# Side-chain preferences of a nanobody against Usher syndrome type-1G protein

A lysine set among acidic neighbours, in a short loop between helices, marks the site on Usher syndrome type-1G protein examined here. Nothing was tested at the bench, and all structures and changes in binding were computed predictions.

Target sequence: ETSPLETFLASLHMEDFAALLRQEKIDLEALMLCSDLDLRSISVPLGPREKILGAVRRRRQAMERPPALEDTEL

Starting nanobody sequence: EVQLQESGGGLVQAGGSLRLSCAASGSSISNKNMGWYRQAPGKQREVVAVILFKGNTLYVDSVKGRFTISRDNAKNTVYLQMNSLKPEDTAVYYCNVKLDDFGEYTEWGKGTLVTVSS

The predicted pose of the binder on its target:
């Protein structure tokens, strides 16, 4: 059973960061609140920080705008 | 078993300040993440602030610079200092404690009402 955090990191191909975030007790909810400074303070390198922050922004935007029941071509 | 009791809510004018307290009993909070959440009428509960076990603090953007979460381990209590309050801050405020590393086991307080009048 894979935690929401692990699933999120896998989608970014960043599974290797799961141990670091677990050590810091950062779950997905907390990660969604992190700024660049917060991630830097726990020693996440620049490249990974940019990927996480980009994904966090996309996830926040999806949560704020309800899907149109996925009118996209499936 | 940990139990959480919030206090400090009330009615305040816009621009004013309140300090919320969340006293924990039954277990120490010193090595645990804790947070403040709020639920406005007709809305879903949202995270406001989190304090990590090491002391780092995280905030939702809408409260940055106005709210401060802090912890006093000797009193087993977490606080939310709320400054420059706005009517949109009106909500029932809840504290919680995360009992595991992935947040699957969470204990919640009963809530305290904050009303900010314009």
């Amino acid at each position: 059973e894979t935690s929401p955090l692990e699933t999120f990191l896998a989608s970014l191909h960043m599974e290797d960061f799961a141990a670091l975030l677990r050590q810091e007790k950062i779950d997905l909810e907390a990660l969604m609140l992190c700024s660049d400074l917060d991630l830097r303070s726990i020693s996440v390198p620049l490249g990974p920080r940019e990927k996480i922050l980009g994904a966090v922004r996309r996830r926040r935007q999806a949560m704020e705008r309800p899907p149109a029941l996925e009118d996209t071509e499936l | 078993e940990v139990q959480l009791q919030e206090s400090g809510g009330g009615l305040v004018q816009a621009g004013g300040s309140l300090r919320l307290s969340c006293a924990a009993s039954g277990s120490s909070i010193s090595n645990k993440n804790m947070g403040w959440y709020r639920q406005a009428p007709g809305k879903q509960r949202e995270v406001v602030a989190v304090i990590l076990f090491k002391g780092n603090t995280l905030y939702v953007d809408s409260v940055k610079g106005r709210f401060t979460i802090s912890r006093d381990n000797a009193k087993n209590t977490v606080y939310l200092q709320m400054n420059s309050l706005k009517p949109e801050d009106t909500a029932v405020y809840y504290c919680n404690v995360k009992l595991d590393d992935f947040g699957e086991y969470t204990e919640w307080g009963k809530g305290t009402l904050v009303t900010v009048s314009s």

Residues are numbered sequentially along each chain, not by an antibody scheme. In the starting model, binder Asn31 and Asn33 hydrogen-bonded to that lysine, Lys25. Binder Lys54 paired with target Glu24, and binder Lys98 with target Asp27 and Glu29. In the binder's CDR2, Leu52 rested on target Ile26, while Leu58 covered a patch formed by target Ala30, Leu33, Cys34 and Asp38. Each candidate was built from, and compared with, the best design so far, termed the baseline.

## V50T and L58G

Together, V50T and L58G sharply lowered predicted affinity. Binder Val50 and Leu58 had both leaned on target Leu33, and the candidate could not be placed reliably on the target. A polar threonine and a glycine probably removed too much hydrophobic cover.

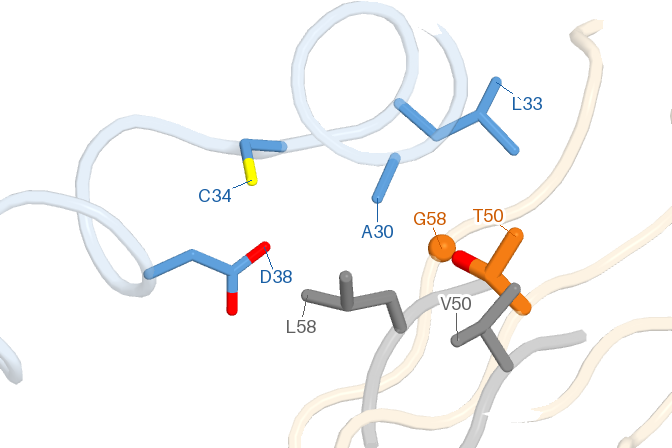
V50T and L58G beside target Ala30, Leu33, Cys34 and Asp38, with old side chains gray, new ones orange and target residues blue. Throughout, dashed lines are the polar contacts of just the one model drawn; a bond that most other predictions lack is treated as absent in the text.

## F53W and D101Q

Against the baseline, the F53W and D101Q candidate had a looser predicted hold. Binder Trp53 kept the phenylalanine's packing against target Glu24 and Lys25 and added a hydrogen bond to the Glu24 backbone, while binder Asn56 gained one to target Ser41. In CDR3, Gln101 only grazed target Arg22 and Lys25, as the aspartate had. These contacts did not explain the decline.

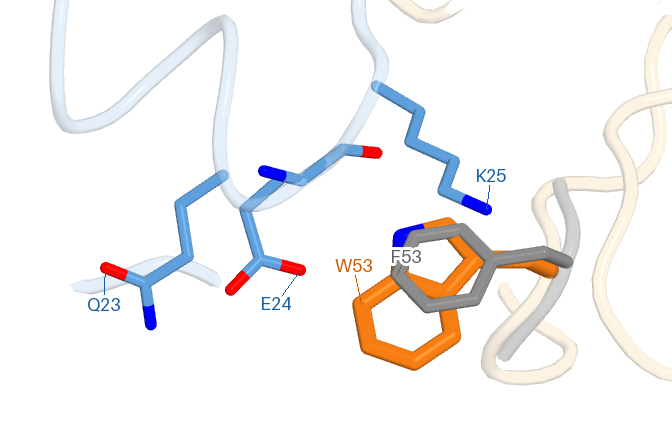
F53W beside target Gln23, Glu24 and Lys25.

## D101R and F102L

With D101R and F102L in place, the binder was predicted to underperform the baseline. Its Leu102 retained the phenylalanine's contact with target Arg22 but not Ser3, and its Arg101 remained at the fringe of target Arg22 and Lys25. Reduced packing or repulsion between positive charges may have been responsible.

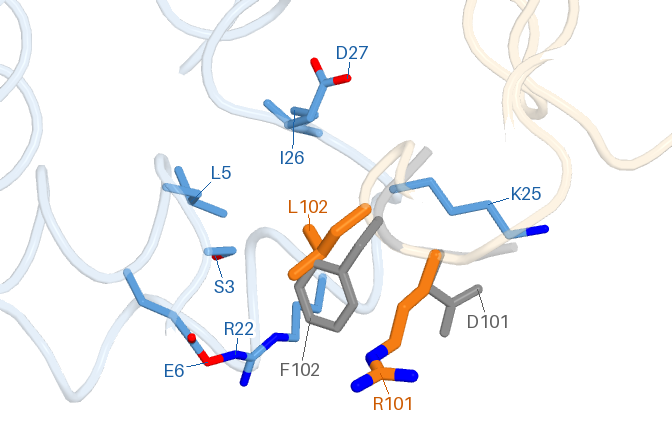
D101R and F102L near target Ser3, Arg22 and Lys25.

## F102W and G103F

The substitutions F102W and G103F left predicted affinity about unchanged. Binder Trp102 lay against target Arg22 but lost Ser3, whereas binder Phe103 packed against target Lys25 and Asp27, where glycine had only brushed Asp27. Gain and loss may have cancelled, and neither substitution was kept.

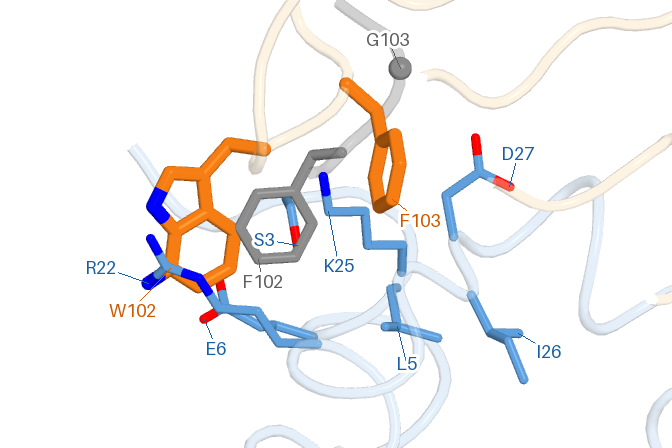
F102W and G103F near target Ser3, Arg22, Lys25 and Asp27.

## N33R and L58I

The modelled hold of the N33R and L58I candidate was much looser than the baseline's. No dependable bound structure emerged. Arginine in CDR1 may have been too long to reproduce the bond from Asn33 to the target Lys25 backbone, or isoleucine, which branches nearer the main chain than leucine, may have fitted the target Leu33 patch poorly.

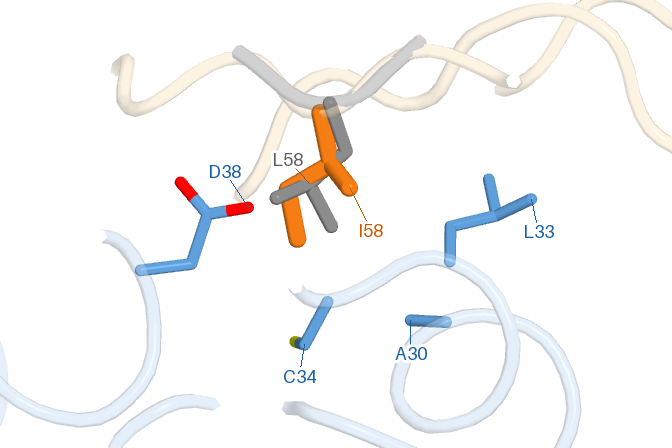
L58I beside target Ala30, Leu33, Cys34 and Asp38.

## K54N and L58Y

Carrying K54N and L58Y, the binder fell far below the baseline in predicted binding, and its position on the target was uncertain. Neutral asparagine could not preserve the salt bridge from binder Lys54 to target Glu24, and tyrosine put a bulky, polar-tipped ring in place of a compact leucine. Either could have been costly.

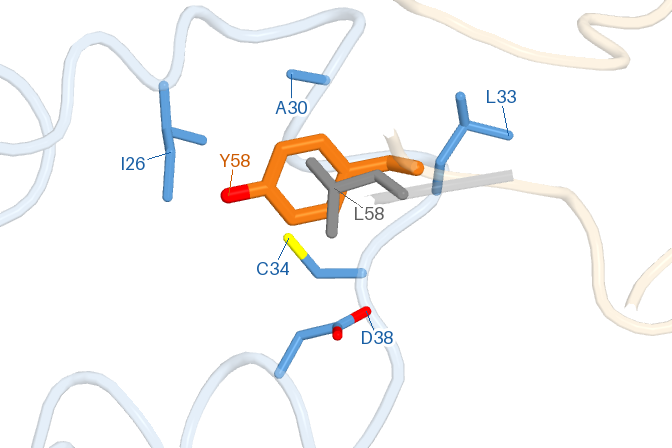
L58Y beside target Ile26, Ala30, Leu33, Cys34 and Asp38.

## D101P and F102Y

Introducing D101P and F102Y made little difference to computed affinity. Binder Tyr102 preserved the ring's packing against target Ser3 and Arg22 and added a hydrogen bond to Arg22, while binder Pro101, like the aspartate, hardly met the target. The extra bond brought no evident net benefit, and the baseline stood.

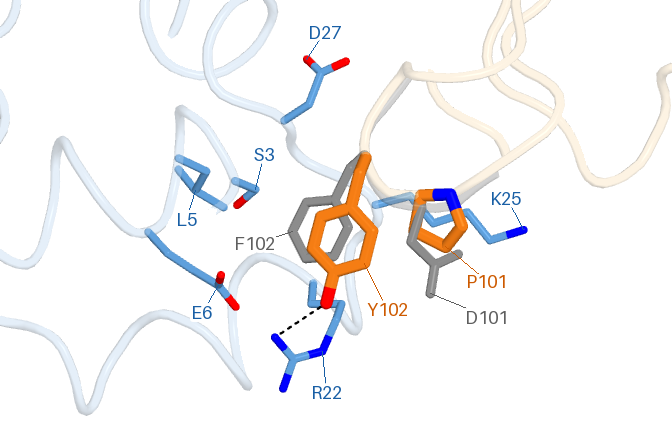
D101P and F102Y near target Ser3, Arg22, Lys25 and Asp27.

## L58F and F102Y

Relative to the baseline, L58F with F102Y gave a far weaker predicted grip. The model settled on no clear arrangement to replace the old contacts around target Leu33 and Arg22. Because binder Tyr102 had been tolerated alongside Pro101, suspicion fell mainly on the rigid ring at position 58.

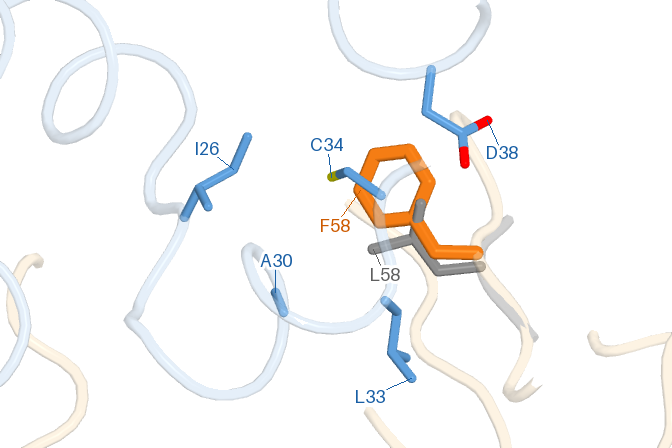
L58F beside target Ile26, Ala30, Leu33, Cys34 and Asp38.

## L52V and D101E

With L52V and D101E, the binder was expected to perform far worse than the baseline, and no trustworthy complex was obtained. Binder Asp101 had been peripheral and glutamate kept its charge, so the likelier cause was that the shorter valine could not reproduce the fit of binder Leu52 against target Ile26.

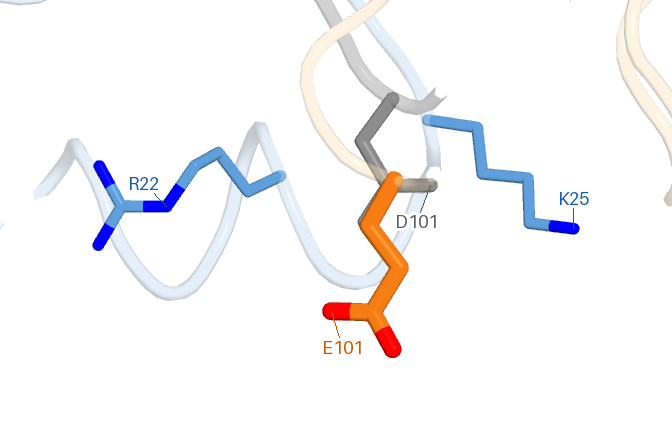
D101E beside target Arg22 and Lys25.

## L52I and G103D

The pair L52I and G103D greatly reduced predicted affinity, leaving the binding geometry unresolved. Isoleucine, branched like valine, may have disturbed the contact with target Ile26. Alternatively, the new aspartate may have been repelled by target Asp27, which binder Gly103 had skimmed.

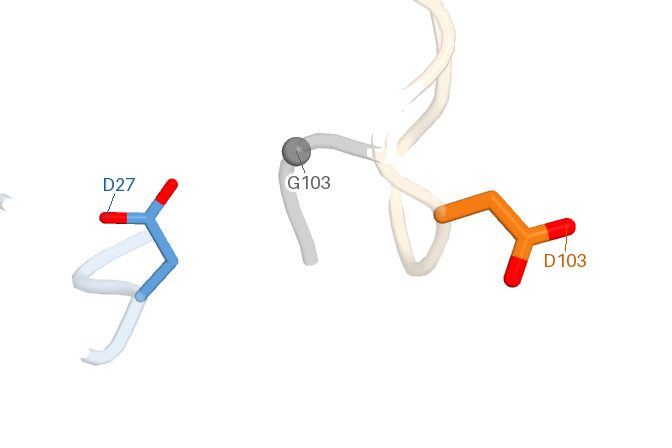
G103D near target Asp27, with the candidate laid onto the baseline's pose.

## N33W and L58M

Compared with the baseline, the N33W and L58M candidate held far more loosely in the prediction, and its contacts could not be assigned. Tryptophan may have crowded the target Lys25 backbone, where binder Asn33 had bonded, and flexible methionine may have covered the target Leu33 patch less snugly than leucine.

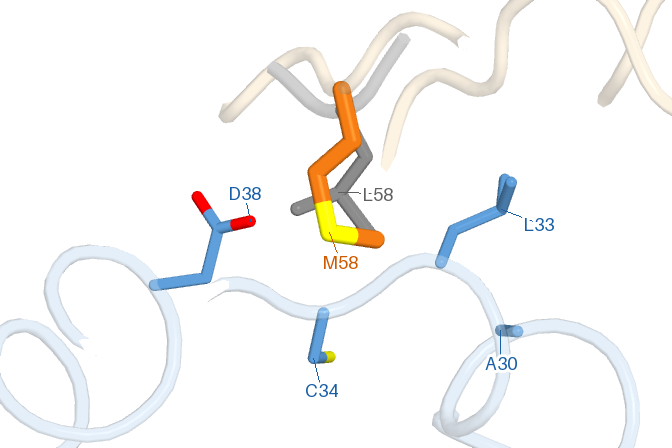
L58M beside target Ala30, Leu33, Cys34 and Asp38.

## N56R and G103E

With N56R and G103E in place, the binder was predicted to outperform the baseline. In CDR2, Asn56 had scarcely reached target Ser41, whereas the longer Arg56 hydrogen-bonded to it and brought positive charge near target Asp38. Binder Glu103 made no lasting contact, unlike the glycine's faint one with target Asp27, and binder Phe102 lost target Ser3. Arginine was the more plausible contributor, although it was not tested alone. Both substitutions were carried forward.

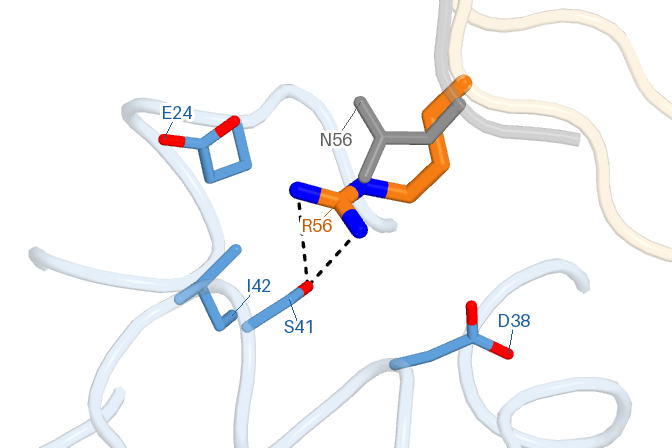
N56R beside target Glu24, Asp38, Ser41 and Ile42.

## K32Y and Y105E

Adding K32Y and Y105E raised predicted affinity. Neither binder position, in CDR1 and CDR3 respectively, touched the target consistently before or after, so contacts offered no explanation. An effect on loop conformation or overall charge was possible. Both substitutions entered the baseline.

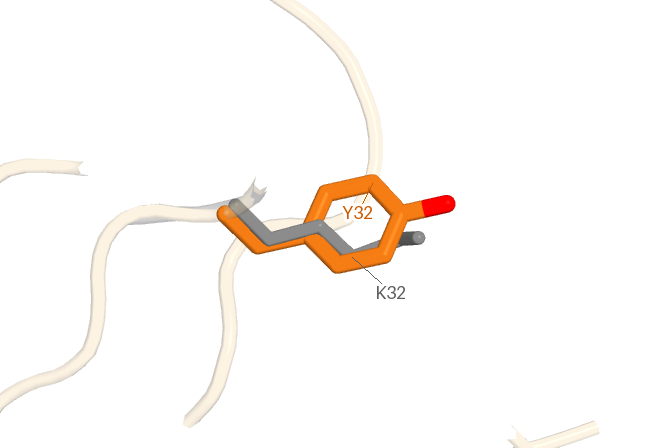
K32Y, with no target residue close enough to be drawn.

## F53G and Y59R

Judged against that baseline, the F53G and Y59R candidate had a firmer modelled hold. Binder Gly53 gave up the ring's packing against target Glu24 and Lys25 and only brushed the lysine, but its neighbours gained contacts. Binder Leu52 now packed against target Lys25, and binder Lys54 lay along target Glu24 and hydrogen-bonded to the Gln23 backbone. Binder Arg59, like the tyrosine, merely grazed target Leu33. Glycine may have let CDR2 settle closer to the target loop, though the pairing left the credit uncertain. Both were retained.

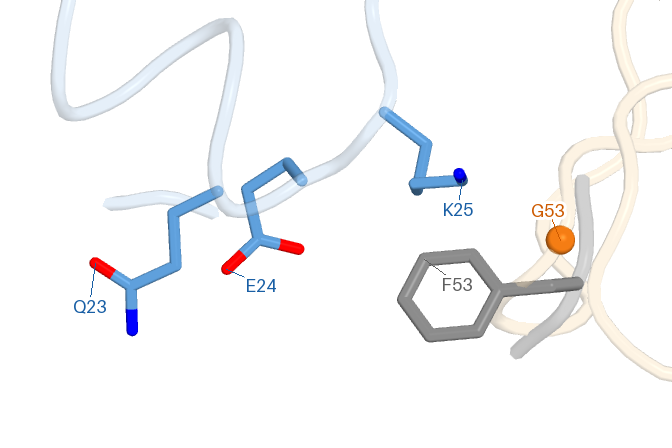
F53G beside target Gln23, Glu24 and Lys25.

## K54H and L58F

Bearing K54H and L58F, the binder trailed the baseline by a wide predicted margin. Its backbone-directed hydrogen bond from position 54 moved from target Gln23 to Glu24. Binder Phe58 touched the same patch as leucine and binder Val50 gained target Ala30, but binder Arg56 lost a salt bridge that it had by then formed with target Asp38. The ring may have preserved packing at the expense of nearby polar contacts, although histidine could also have been at fault.

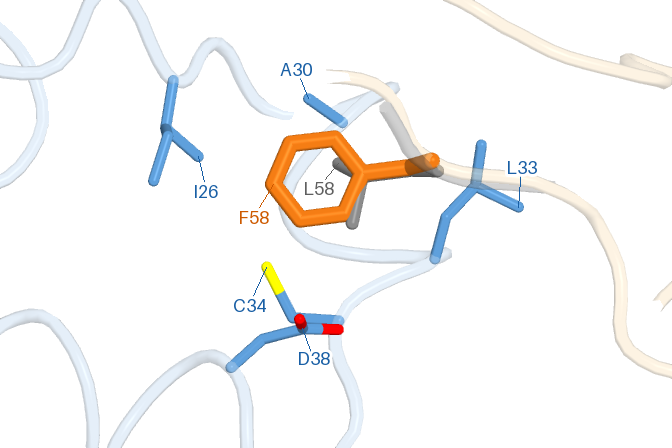
L58F beside target Ile26, Ala30, Leu33, Cys34 and Asp38.

## R56K and K98R

The exchanges R56K and K98R cut computed affinity steeply. Binder Lys56 still paired with target Asp38 but lost the bond to Ser41, while binder Arg98 kept the salt bridges to target Asp27 and Glu29. Binder Glu103 gained contacts with target Asp27 and the Leu28 backbone, yet binder Leu52 ceased packing against target Ile26, as did binder Lys54 against target Glu24 and Lys25. Conserving charge was not enough, perhaps because the altered side-chain lengths shifted the binder away from its CDR2 contacts.

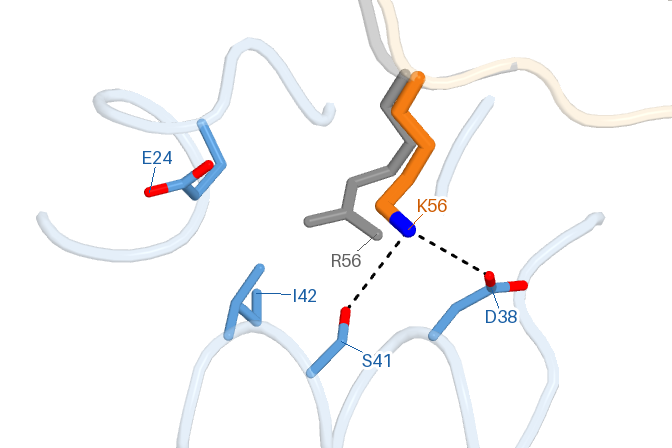
R56K beside target Glu24, Asp38, Ser41 and Ile42.

## G53P and L58I

The predicted grip of the G53P and L58I candidate was much weaker than the baseline's, and no credible placement was found. Proline may have prevented a backbone shape that glycine allowed beside target Lys25, and isoleucine may again have been mismatched to the target Leu33 patch.

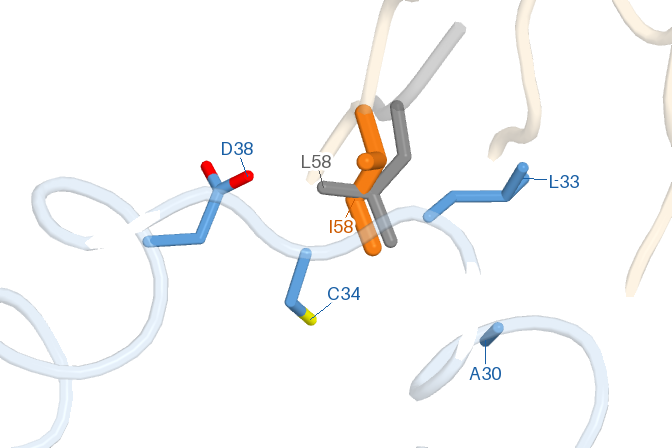
L58I beside target Ala30, Leu33, Cys34 and Asp38.

## L58G and D101F

With L58G and D101F, the binder was predicted to fall far short of the baseline. Its Gly58 kept only a trace of contact with target Leu33. Binder Phe101 spread across target Leu5, Arg22, Lys25, Ile26 and Asp27, but forfeited the salt bridge to Lys25 that Asp101 made in this baseline. Binder Lys54 also lost its bond to target Gln23. Broad new packing apparently could not repay these losses.

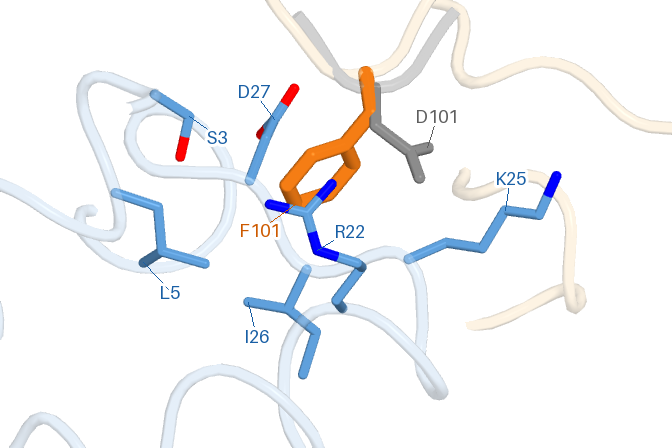
D101F among target Leu5, Arg22, Lys25, Ile26 and Asp27.

## The design with K32Y, F53G, N56R, Y59R, G103E and Y105E

The best design overall was the baseline established by F53G and Y59R. It was predicted to bind far better than the starting nanobody, and its interface was modelled with confidence.

Final nanobody sequence: EVQLQESGGGLVQAGGSLRLSCAASGSSISNYNMGWYRQAPGKQREVVAVILGKGRTLRVDSVKGRFTISRDNAKNTVYLQMNSLKPEDTAVYYCNVKLDDFEEETEWGKGTLVTVSS

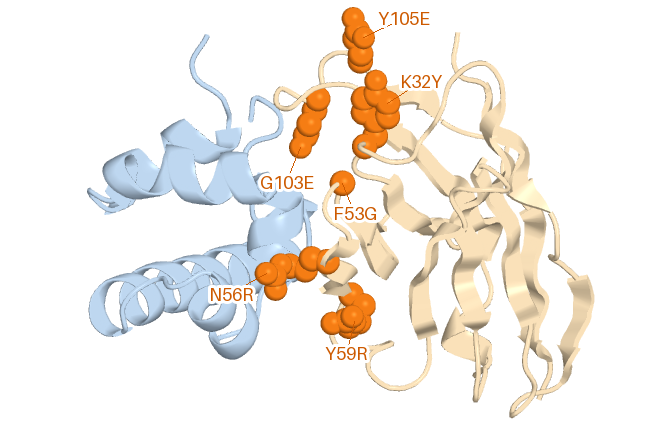
The whole final complex, with the target pale blue, the binder pale orange and side chains that differ from the start as orange spheres.

The predictions favored a closely fitted hydrophobic centre, with binder Leu58 on the target Leu33 patch, supported by binder Val47 and Val50, and binder Leu52 against target Lys25 and Ile26. Every candidate that replaced either leucine fared far worse, although each also carried another substitution.

Around that centre, the favored design matched the target's polar groups. Binder Arg56 reached target Asp38 and Ser41, binder Lys98 paired with target Asp27 and Glu29, and binder Tyr37 bonded to that same glutamate. Target Lys25 was met by binder Asp101 at its charge and by the small amide of binder Asn33 at its backbone. Binder Lys54, beside a flexible Gly53, reached the target Gln23 backbone. On this computed evidence, a designer should avoid reshaping the leucines, enlarging binder position 33, treating lysine and arginine as interchangeable, or expecting extra aromatic bulk in CDR3 to strengthen binding.